Mutating a nanobody against a dodder pectinesterase inhibitor domain protein

Target sequence: MFLFTICLCIPANVKAADLVSTICSETPNQKFCSDFLKPFNTPGTTLLGLAQKTVESSVTYVRLVYDEVHVREIDTMLKNHELHNSFNKCGLAYTKAVNDLIDIGTALKSGGGGGGYRTVHSLAANAVQEIDTCDKLFTPPNGEPFDFKELAGKARYVCSIVLALANHLIAGKF

Starting nanobody: DVQLQESGGGLVQAGGSLRLSCAASGSTSLILAMGWWRQAPGKEREFVARILGGGTTRLADSVKGRFTISIDSAENTLALQMNRLKPEDTAVYYCFAPQPRRYWGQGTQVTVSS

Co-folded model of the target and the binder:
């Protein structure tokens, strides 16, 4: 019989208030992560429940950044061929990242048992990698437009949160 | 969390103009998009307009050419400029931010008289 399902409500262990802190310590921006997760971390929330709600929100969040990629691809088509090509390739990367997040949501609805959490982790890792791939597509002299880089950074933070949740789902740390 | 507060509603004659504002506070760094929805008596809430952080806008077909959505230079204030108002624009207008969860303002009444 394992005690790990009791969420470490044992007084001297991981405190119930630390679920968000524990997840977010593994992400590149703890404040962003904490603010993103808090609306979903209501009393009685399990790690799986938090992950399910978070992934649902993450799909929509990253899709909004994808919409911006698409607009910038169009806007640069006749104005800056280098940026146009970069945004075009970013569109492919963001499509894959969004699809990865959708697939995670589907896998989590099945309860995530058995090998399902390893699949969730692989999809989350790939989503982070796809966002990174986009950032690397911008070369001098233009580089990545600063206002887009800020949006892409938020997409990366969101995917990193999902990855951190997946790490804990695999490990069984509740 | 994010808090949204609308202002600027009121009574206006058909053909007139009105400007709505929405102030956002709290965890506003999370917001990628803000917009406006409206609900007429006895009807479901319907989309009016949205603006993304990059400035890209989308408007419902029923308001294109009449309404303009913008963000104040202060970054935390959304505006909806409504021109050539029609009686069918009468509704409660809600400020909306979709992420990380759905945030709604309390609504502001717009009434367009014939």
């Amino acid at each position: 019989m394992f005690l790990f399902t009791i969420c470490l409500c044992i007084p001297a262990n991981v405190k119930a208030a630390d679920l968000v802190s524990t997840i977010c310590s593994e992400t590149p921006n703890q404040k962003f992560c904490s603010d993103f997760l808090k609306p979903f971390n209501t009393p009685g929330t399990t790690l799986l429940g938090l992950a399910q709600k978070t992934v649902e929100s993450s799909v929509t969040y990253v899709r909004l950044v994808y919409d911006e990629v698409h607009v910038r691809e169009i806007d640069t088509m006749l104005k800056n061929h280098e940026l146009h090509n970069s945004f075009n390739k970013c569109g492919l990367a963001y499509t894959k990242a969004v699809n990865d997040l959708i697939d995670i949501g589907t896998a989590l609805k099945s309860g995530g048992g058995g090998g399902g959490y390893r699949t969730v982790h692989s999809l989350a890792a790939n989503a982070v990698q796809e966002i990174d791939t986009c950032d690397k597509l911008f070369t001098p002299p233009n580089g990545e437009p600063f206002d887009f880089k800020e949006l892409a950074g938020k997409a990366r933070y969101v995917c990193s949160i999902v990855l951190a949740l997946a790490n804990h789902l695999i490990a069984g740390k509740f | 969390d994010v808090q949204l507060q609308e202002s600027g509603g009121g009574l206006v004659q058909a053909g007139g103009s009105l400007r709505l504002s929405c102030a956002a506070s709290g965890s506003t760094s999370l917001i990628l998009a803000m917009g406006w929805w409206r609900q007429a008596p006895g009807k479901e809430r319907e989309f009016v307009a949205r603006i993304l952080g990059g400035g890209t806008t989308r408007l419902a077909d029923s308001v294109k050419g009449r309404f303009t959505i913008s963000i104040d230079s202060a970054e935390n204030t959304l505006a909806l400029q409504m021109n050539r108002l029609k009686p069918e624009d009468t509704a409660v207008y809600y400020c909306f931010a979709p992420q990380p969860r759905r945030y709604w303002g309390q609504g502001t009444q717009v009434t367009v008289s014939s």

The target is a pectinesterase inhibitor domain-containing protein from Cuscuta sect. Cleistogrammica. The site lies on its helices and takes in an aromatic-rich patch (F32, D35, F36, P39, F40), a stretch mixing polar and hydrophobic side chains (S57, T60, Y61, L64), a largely charged stretch (D67, E68, V71, R72), and L151 and K154.

All structures and binding effects here are computed, and nothing has been measured. Both chains are numbered sequentially, with no antibody numbering scheme. Mutations are always in the nanobody, and each mutant is compared with the parent sequence, meaning the best design up to that point. The starting nanobody has no reliably modelled position on the target.

L30D puts a negative charge in place of a CDR1 leucine that has no defined contacts. The mutant comes out behind in the prediction. Its placement is just as uncertain, so there is no interface to explain the result, and the parent stays.

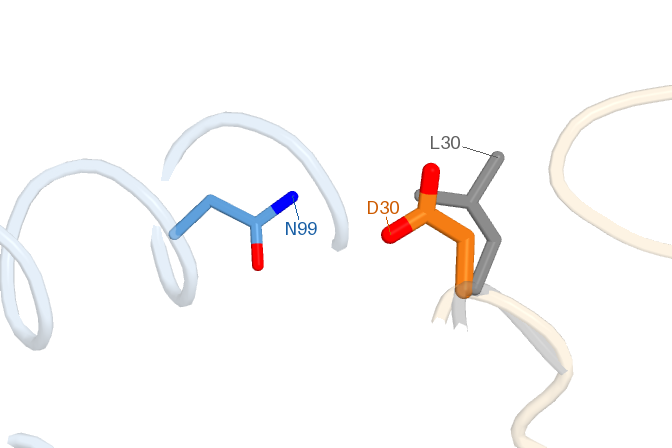
L30D near target N99, with the parent laid onto the mutant's pose; in all close-ups the old side chain is gray, the new one orange and target residues blue. Here and below, any dashes link polar atoms that lie close in one sampled model; the text goes by what most predictions agree on, which may be fewer bonds.

S29R/L32I/Y103I changes two CDR1 residues and one in CDR3, none with a known partner on the target. The calculation disfavors the combination, and it is dropped. The nanobody still finds no settled position, and the effects of the three mutations cannot be separated.

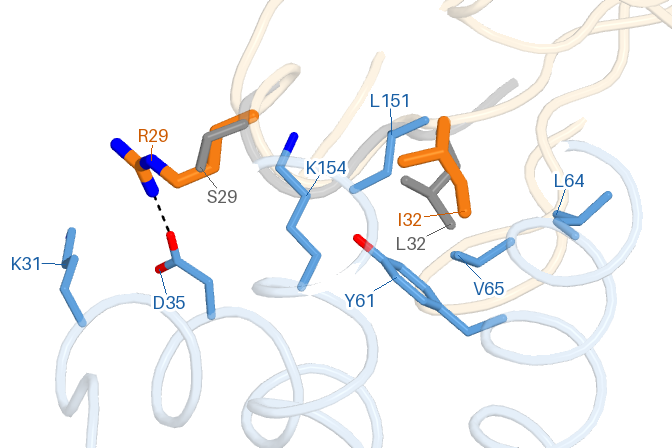
S29R and L32I, with target K31, D35, Y61, L64, V65, L151 and K154.

P100F swaps a CDR3 proline, also without defined contacts, for phenylalanine. This is predicted to boost binding, and the mutant becomes the parent sequence. A credible pose now emerges, with F100 resting against target F36 and Y61. A large ring among the target's own aromatics plausibly gives the loop an anchor.

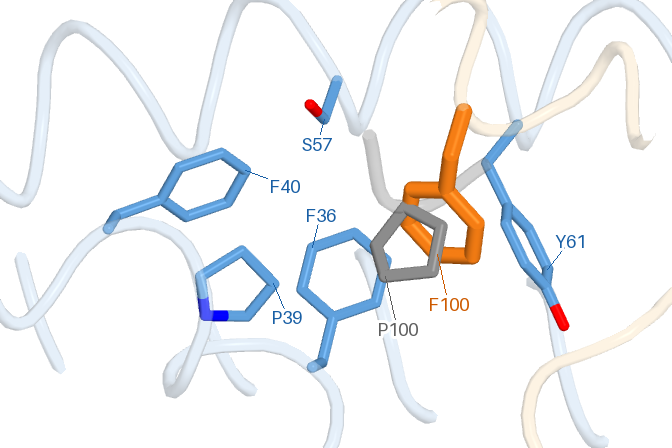
P100F, with target F36, P39, F40, S57 and Y61.

P98F makes the same substitution at a CDR3 proline that only grazes target T60 and L64. The modelled interaction gets much weaker, so the parent keeps P98. The mutant cannot be placed reliably. Perhaps the loop, with its present neighbors, cannot accommodate another ring.

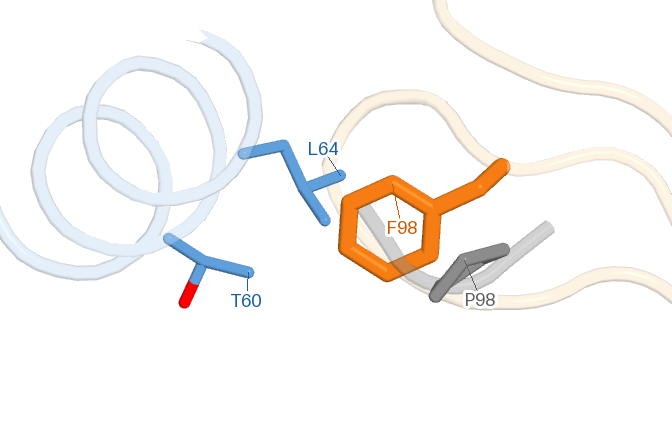
P98F, with target T60 and L64.

L32M alters a CDR1 leucine nestled among target Y61, L64, V65, L151 and K154. The calculation strongly disfavors it, and L32 stays. With methionine there is no longer a dependable pose. Both residues are hydrophobic, but the compact, branched leucine may fit this spot better than a longer, more flexible chain.

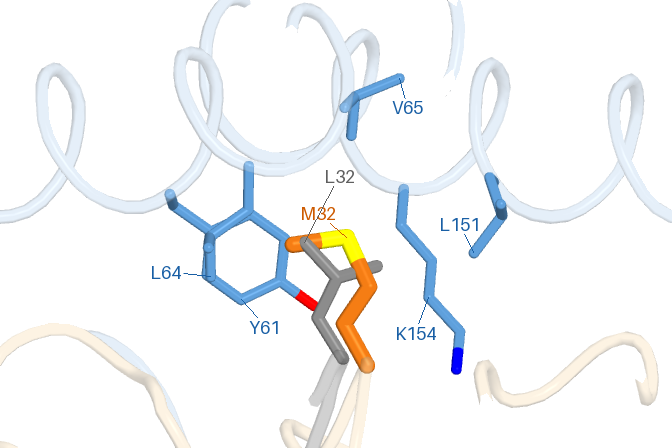
L32M, with target Y61, L64, V65, L151 and K154.

G53S adds a small side chain at a CDR2 position that makes no consistent contact with the target. It is predicted to diminish binding and is not kept. The pose becomes uncertain, for reasons the contacts do not reveal.

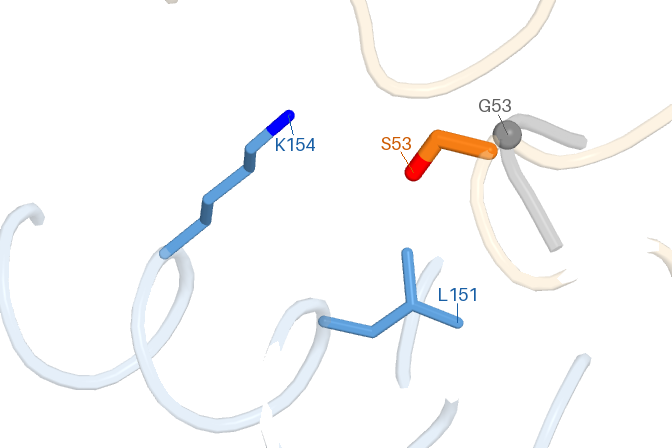
G53S, with target L151 and K154.

T56S/P98F/R102E combines one CDR2 mutation with two in CDR3. In the parent, T56 hydrogen-bonds to target E68 and touches V71, P98 brushes T60 and L64, and R102 has no regular partner. The mutant comes out ahead in the prediction, and all three mutations are carried forward.

The nanobody shifts on the target. Its S56 keeps the hydrogen bond to E68, F98 lies against T60, Y61 and L64, and E102 reaches T60. Its unchanged R58 now forms a salt bridge with target D67 and leans on D67 and V71. Meanwhile, CDR1 residues S27, S29 and L30 give up contacts with target D35, K154 and F32, respectively. Since P98F alone was strongly disfavored, the likely reading is that its companions permit a pose in which the ring fits. No single mutation can take the credit.

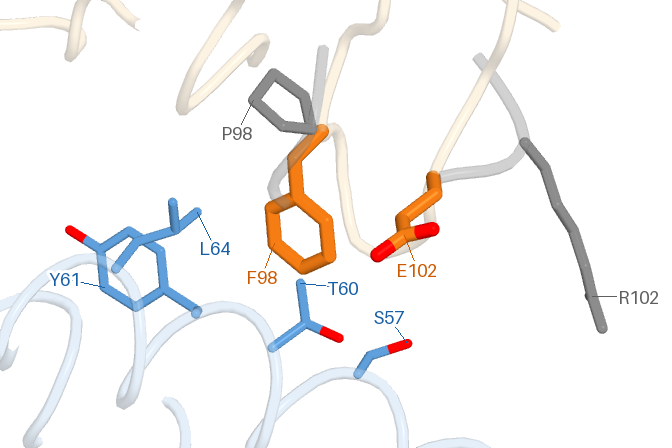
P98F and R102E, with target S57, T60, Y61 and L64.

L52Y/R58K/F100S changes three interface residues. In CDR2, L52 touches target E68 and L151, and R58 holds D67 and V71. In CDR3, F100 now covers F32, D35 and F36, with a backbone hydrogen bond to S57. The set is predicted to be very harmful, and the parent stands.

The pose moves again. Y52 meets target L64 and hydrogen-bonds to D67, while K58 has no steady partner. S100 keeps the bond to S57, touches F36 and F40, and hydrogen-bonds to the F36 backbone. Nanobody L30 gains contacts with F32, F36 and Y61, but R50 loses its salt bridges to D67 and E68, and R101 leaves F40. The new contacts probably cannot make up for the missing ring and charge pairs, though the blame cannot be divided among the mutations.

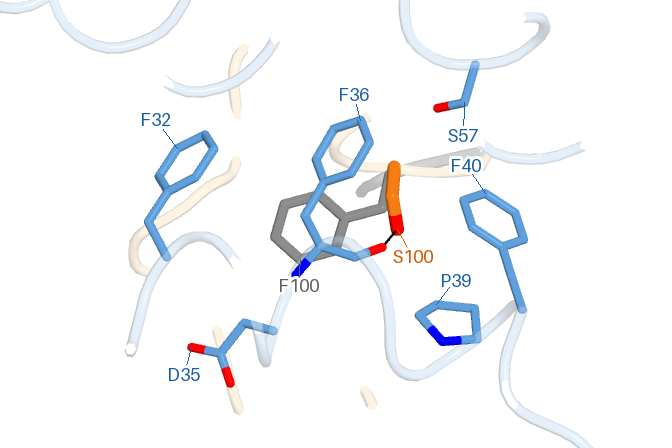
F100S, with target F32, D35, F36, P39, F40 and S57.

F100V changes only the CDR3 phenylalanine that covers target F32, D35 and F36. This mutant falls far behind in the prediction, so F100 is retained. No trustworthy pose remains. Valine is hydrophobic too, which suggests that the patch calls for the reach and broad face of a ring.

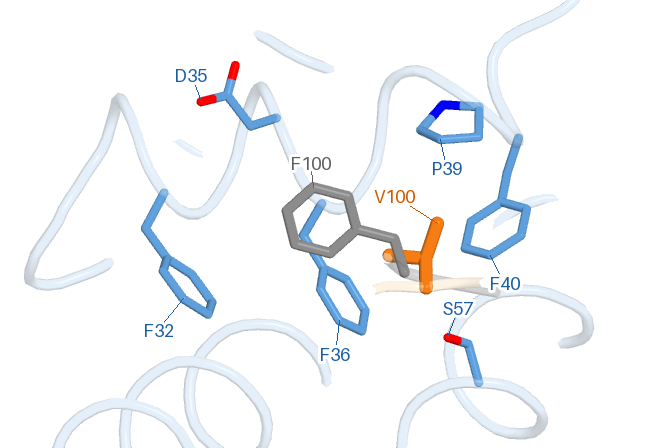
F100V, with target F32, D35, F36, P39, F40 and S57.

R50H replaces the CDR2 arginine that forms salt bridges with target D67 and E68. Predicted binding is greatly diminished, and the mutation is set aside. H50 makes only glancing contact with L64 and D67. Nanobody L32 and L52 gain contact with L64, and L52 with D67, but L52 leaves L151 and R58 no longer nestles against D67 and V71. Histidine is shorter and mostly neutral, so it is probably unable to span the two acids.

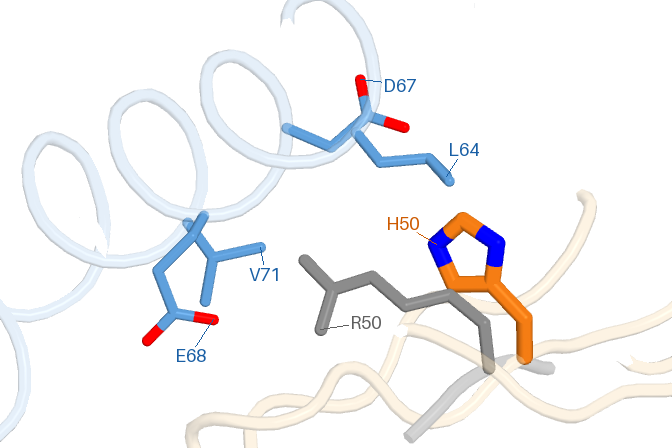
R50H, with target L64, D67, E68 and V71.

G53S returns on the current parent sequence, where this CDR2 glycine still has no consistent target contact. This time the calculation favors it, and it is carried forward. S53 has no steady partner either, so the contacts do not explain the gain. An effect on loop shape that depends on the surrounding sequence could account for the opposite results.

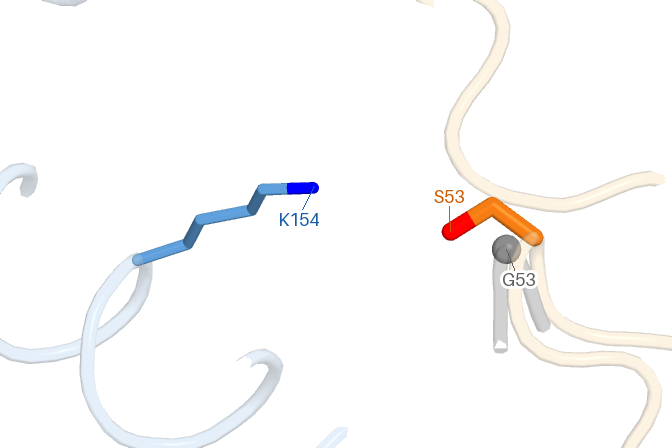
G53S, with target K154.

R50K puts another positive residue in place of the arginine that bridges target D67 and E68. The modelled interaction becomes far weaker, and R50 stays. The nanobody adopts a different pose, in which K50 has no lasting contact. Together with R50H, this suggests that charge alone is not enough. Arginine's long side chain ends in a flat guanidinium group that can hydrogen-bond in several directions, which suits neighboring carboxylates.

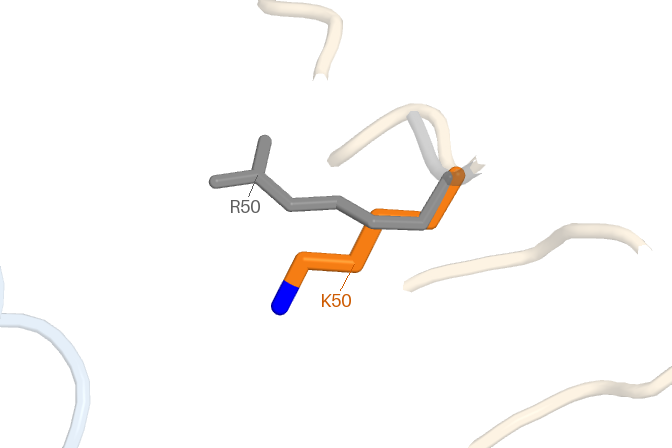
R50K, with the parent laid onto the mutant's pose and no target residue close enough to be drawn.

E102Y exchanges a CDR3 glutamate that, in this parent, touches target T60 and hydrogen-bonds to it. The prediction puts the mutant far behind, so E102 is kept. Y102 only skims T60. Nanobody L32 gains contact with L64 and F100 with Y61, but the R50 bridge to E68 is lost, as is the hold of R58 on D67. The carboxylate probably suits the threonine hydroxyl, and a bulky ring here may nudge the nanobody enough to disturb CDR2.

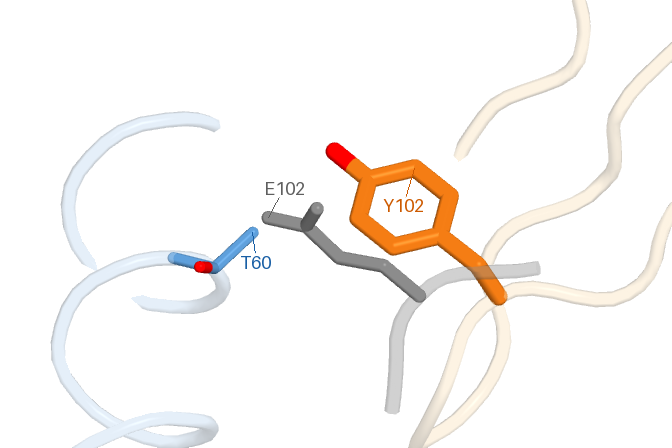
E102Y, with target T60.

R58Y places an aromatic residue where the CDR2 arginine pairs with target D67 and lies along V71. It is predicted to be severely harmful and is not adopted. The mutant has no well-defined pose. Tyrosine could cover a valine but cannot form a salt bridge, so the lost pairing with D67 is a likely cause.

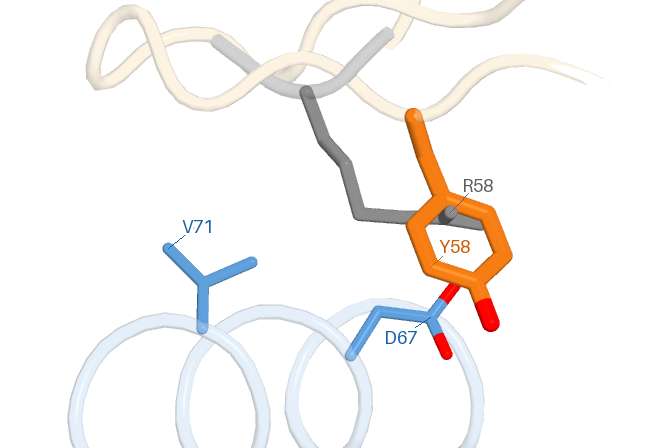
R58Y, with target D67 and V71.

T28I makes a CDR1 position more hydrophobic, where the threonine has no regular target contact. The mutation is predicted to be helpful and joins the parent sequence. I28 has no steady partner either, and nanobody L30 loses its contact with target D35, so the interface offers no clear reason for the gain.

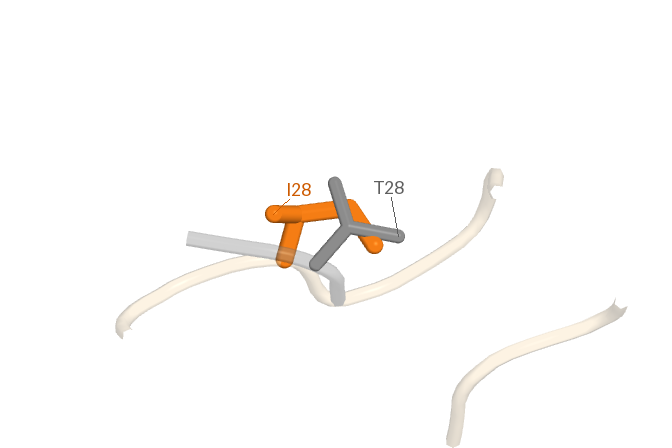
T28I, with no target residue close enough to be drawn.

The best design overall is T28I/G53S/T56S/P98F/P100F/R102E. It comes out far ahead of the starting nanobody in the prediction, and its interface is modelled with confidence.

Final sequence: DVQLQESGGGLVQAGGSLRLSCAASGSISLILAMGWWRQAPGKEREFVARILSGGSTRLADSVKGRFTISIDSAENTLALQMNRLKPEDTAVYYCFAFQFREYWGQGTQVTVSS

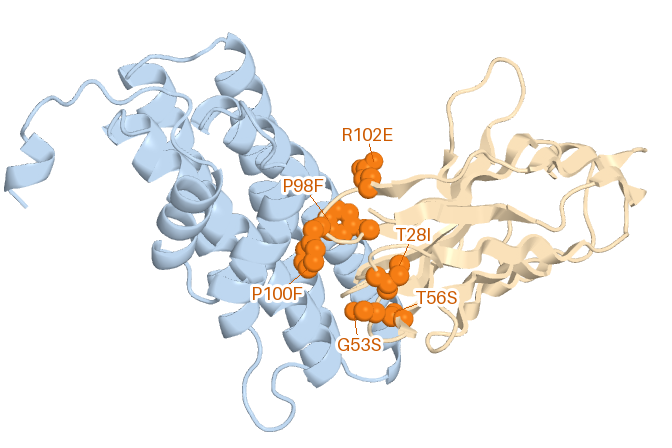
The whole final complex, with the target pale blue, the nanobody pale orange and the side chains that differ from the start as orange spheres.

For this target, the predictions favor aromatic rings in CDR3 and arginines in CDR2. Nanobody F100 covers target F32, D35 and F36 and bonds through its backbone to S57, with R101 beside it on P39 and F40. F98 lies over S57, T60 and Y61, though it is favored only in company with T56S/R102E, and E102 supplies a hydrogen bond to T60. On the acidic side, nanobody R50 bridges target D67 and E68, R58 pairs with D67 and touches V71, and S56 offers a hydroxyl to E68. Leucines complete the interface, with nanobody L32 against Y61 and K154, and L52 against L64, E68 and L151.

The calculation disfavors shrinking F100, replacing either CDR2 arginine, or putting tyrosine at nanobody position 102. Even the conservative-looking L32M and R50K are predicted to cost a great deal. I28 and S53 are favored without steady contacts, and the reversal of G53S shows why such mutations need rechecking whenever the parent sequence changes.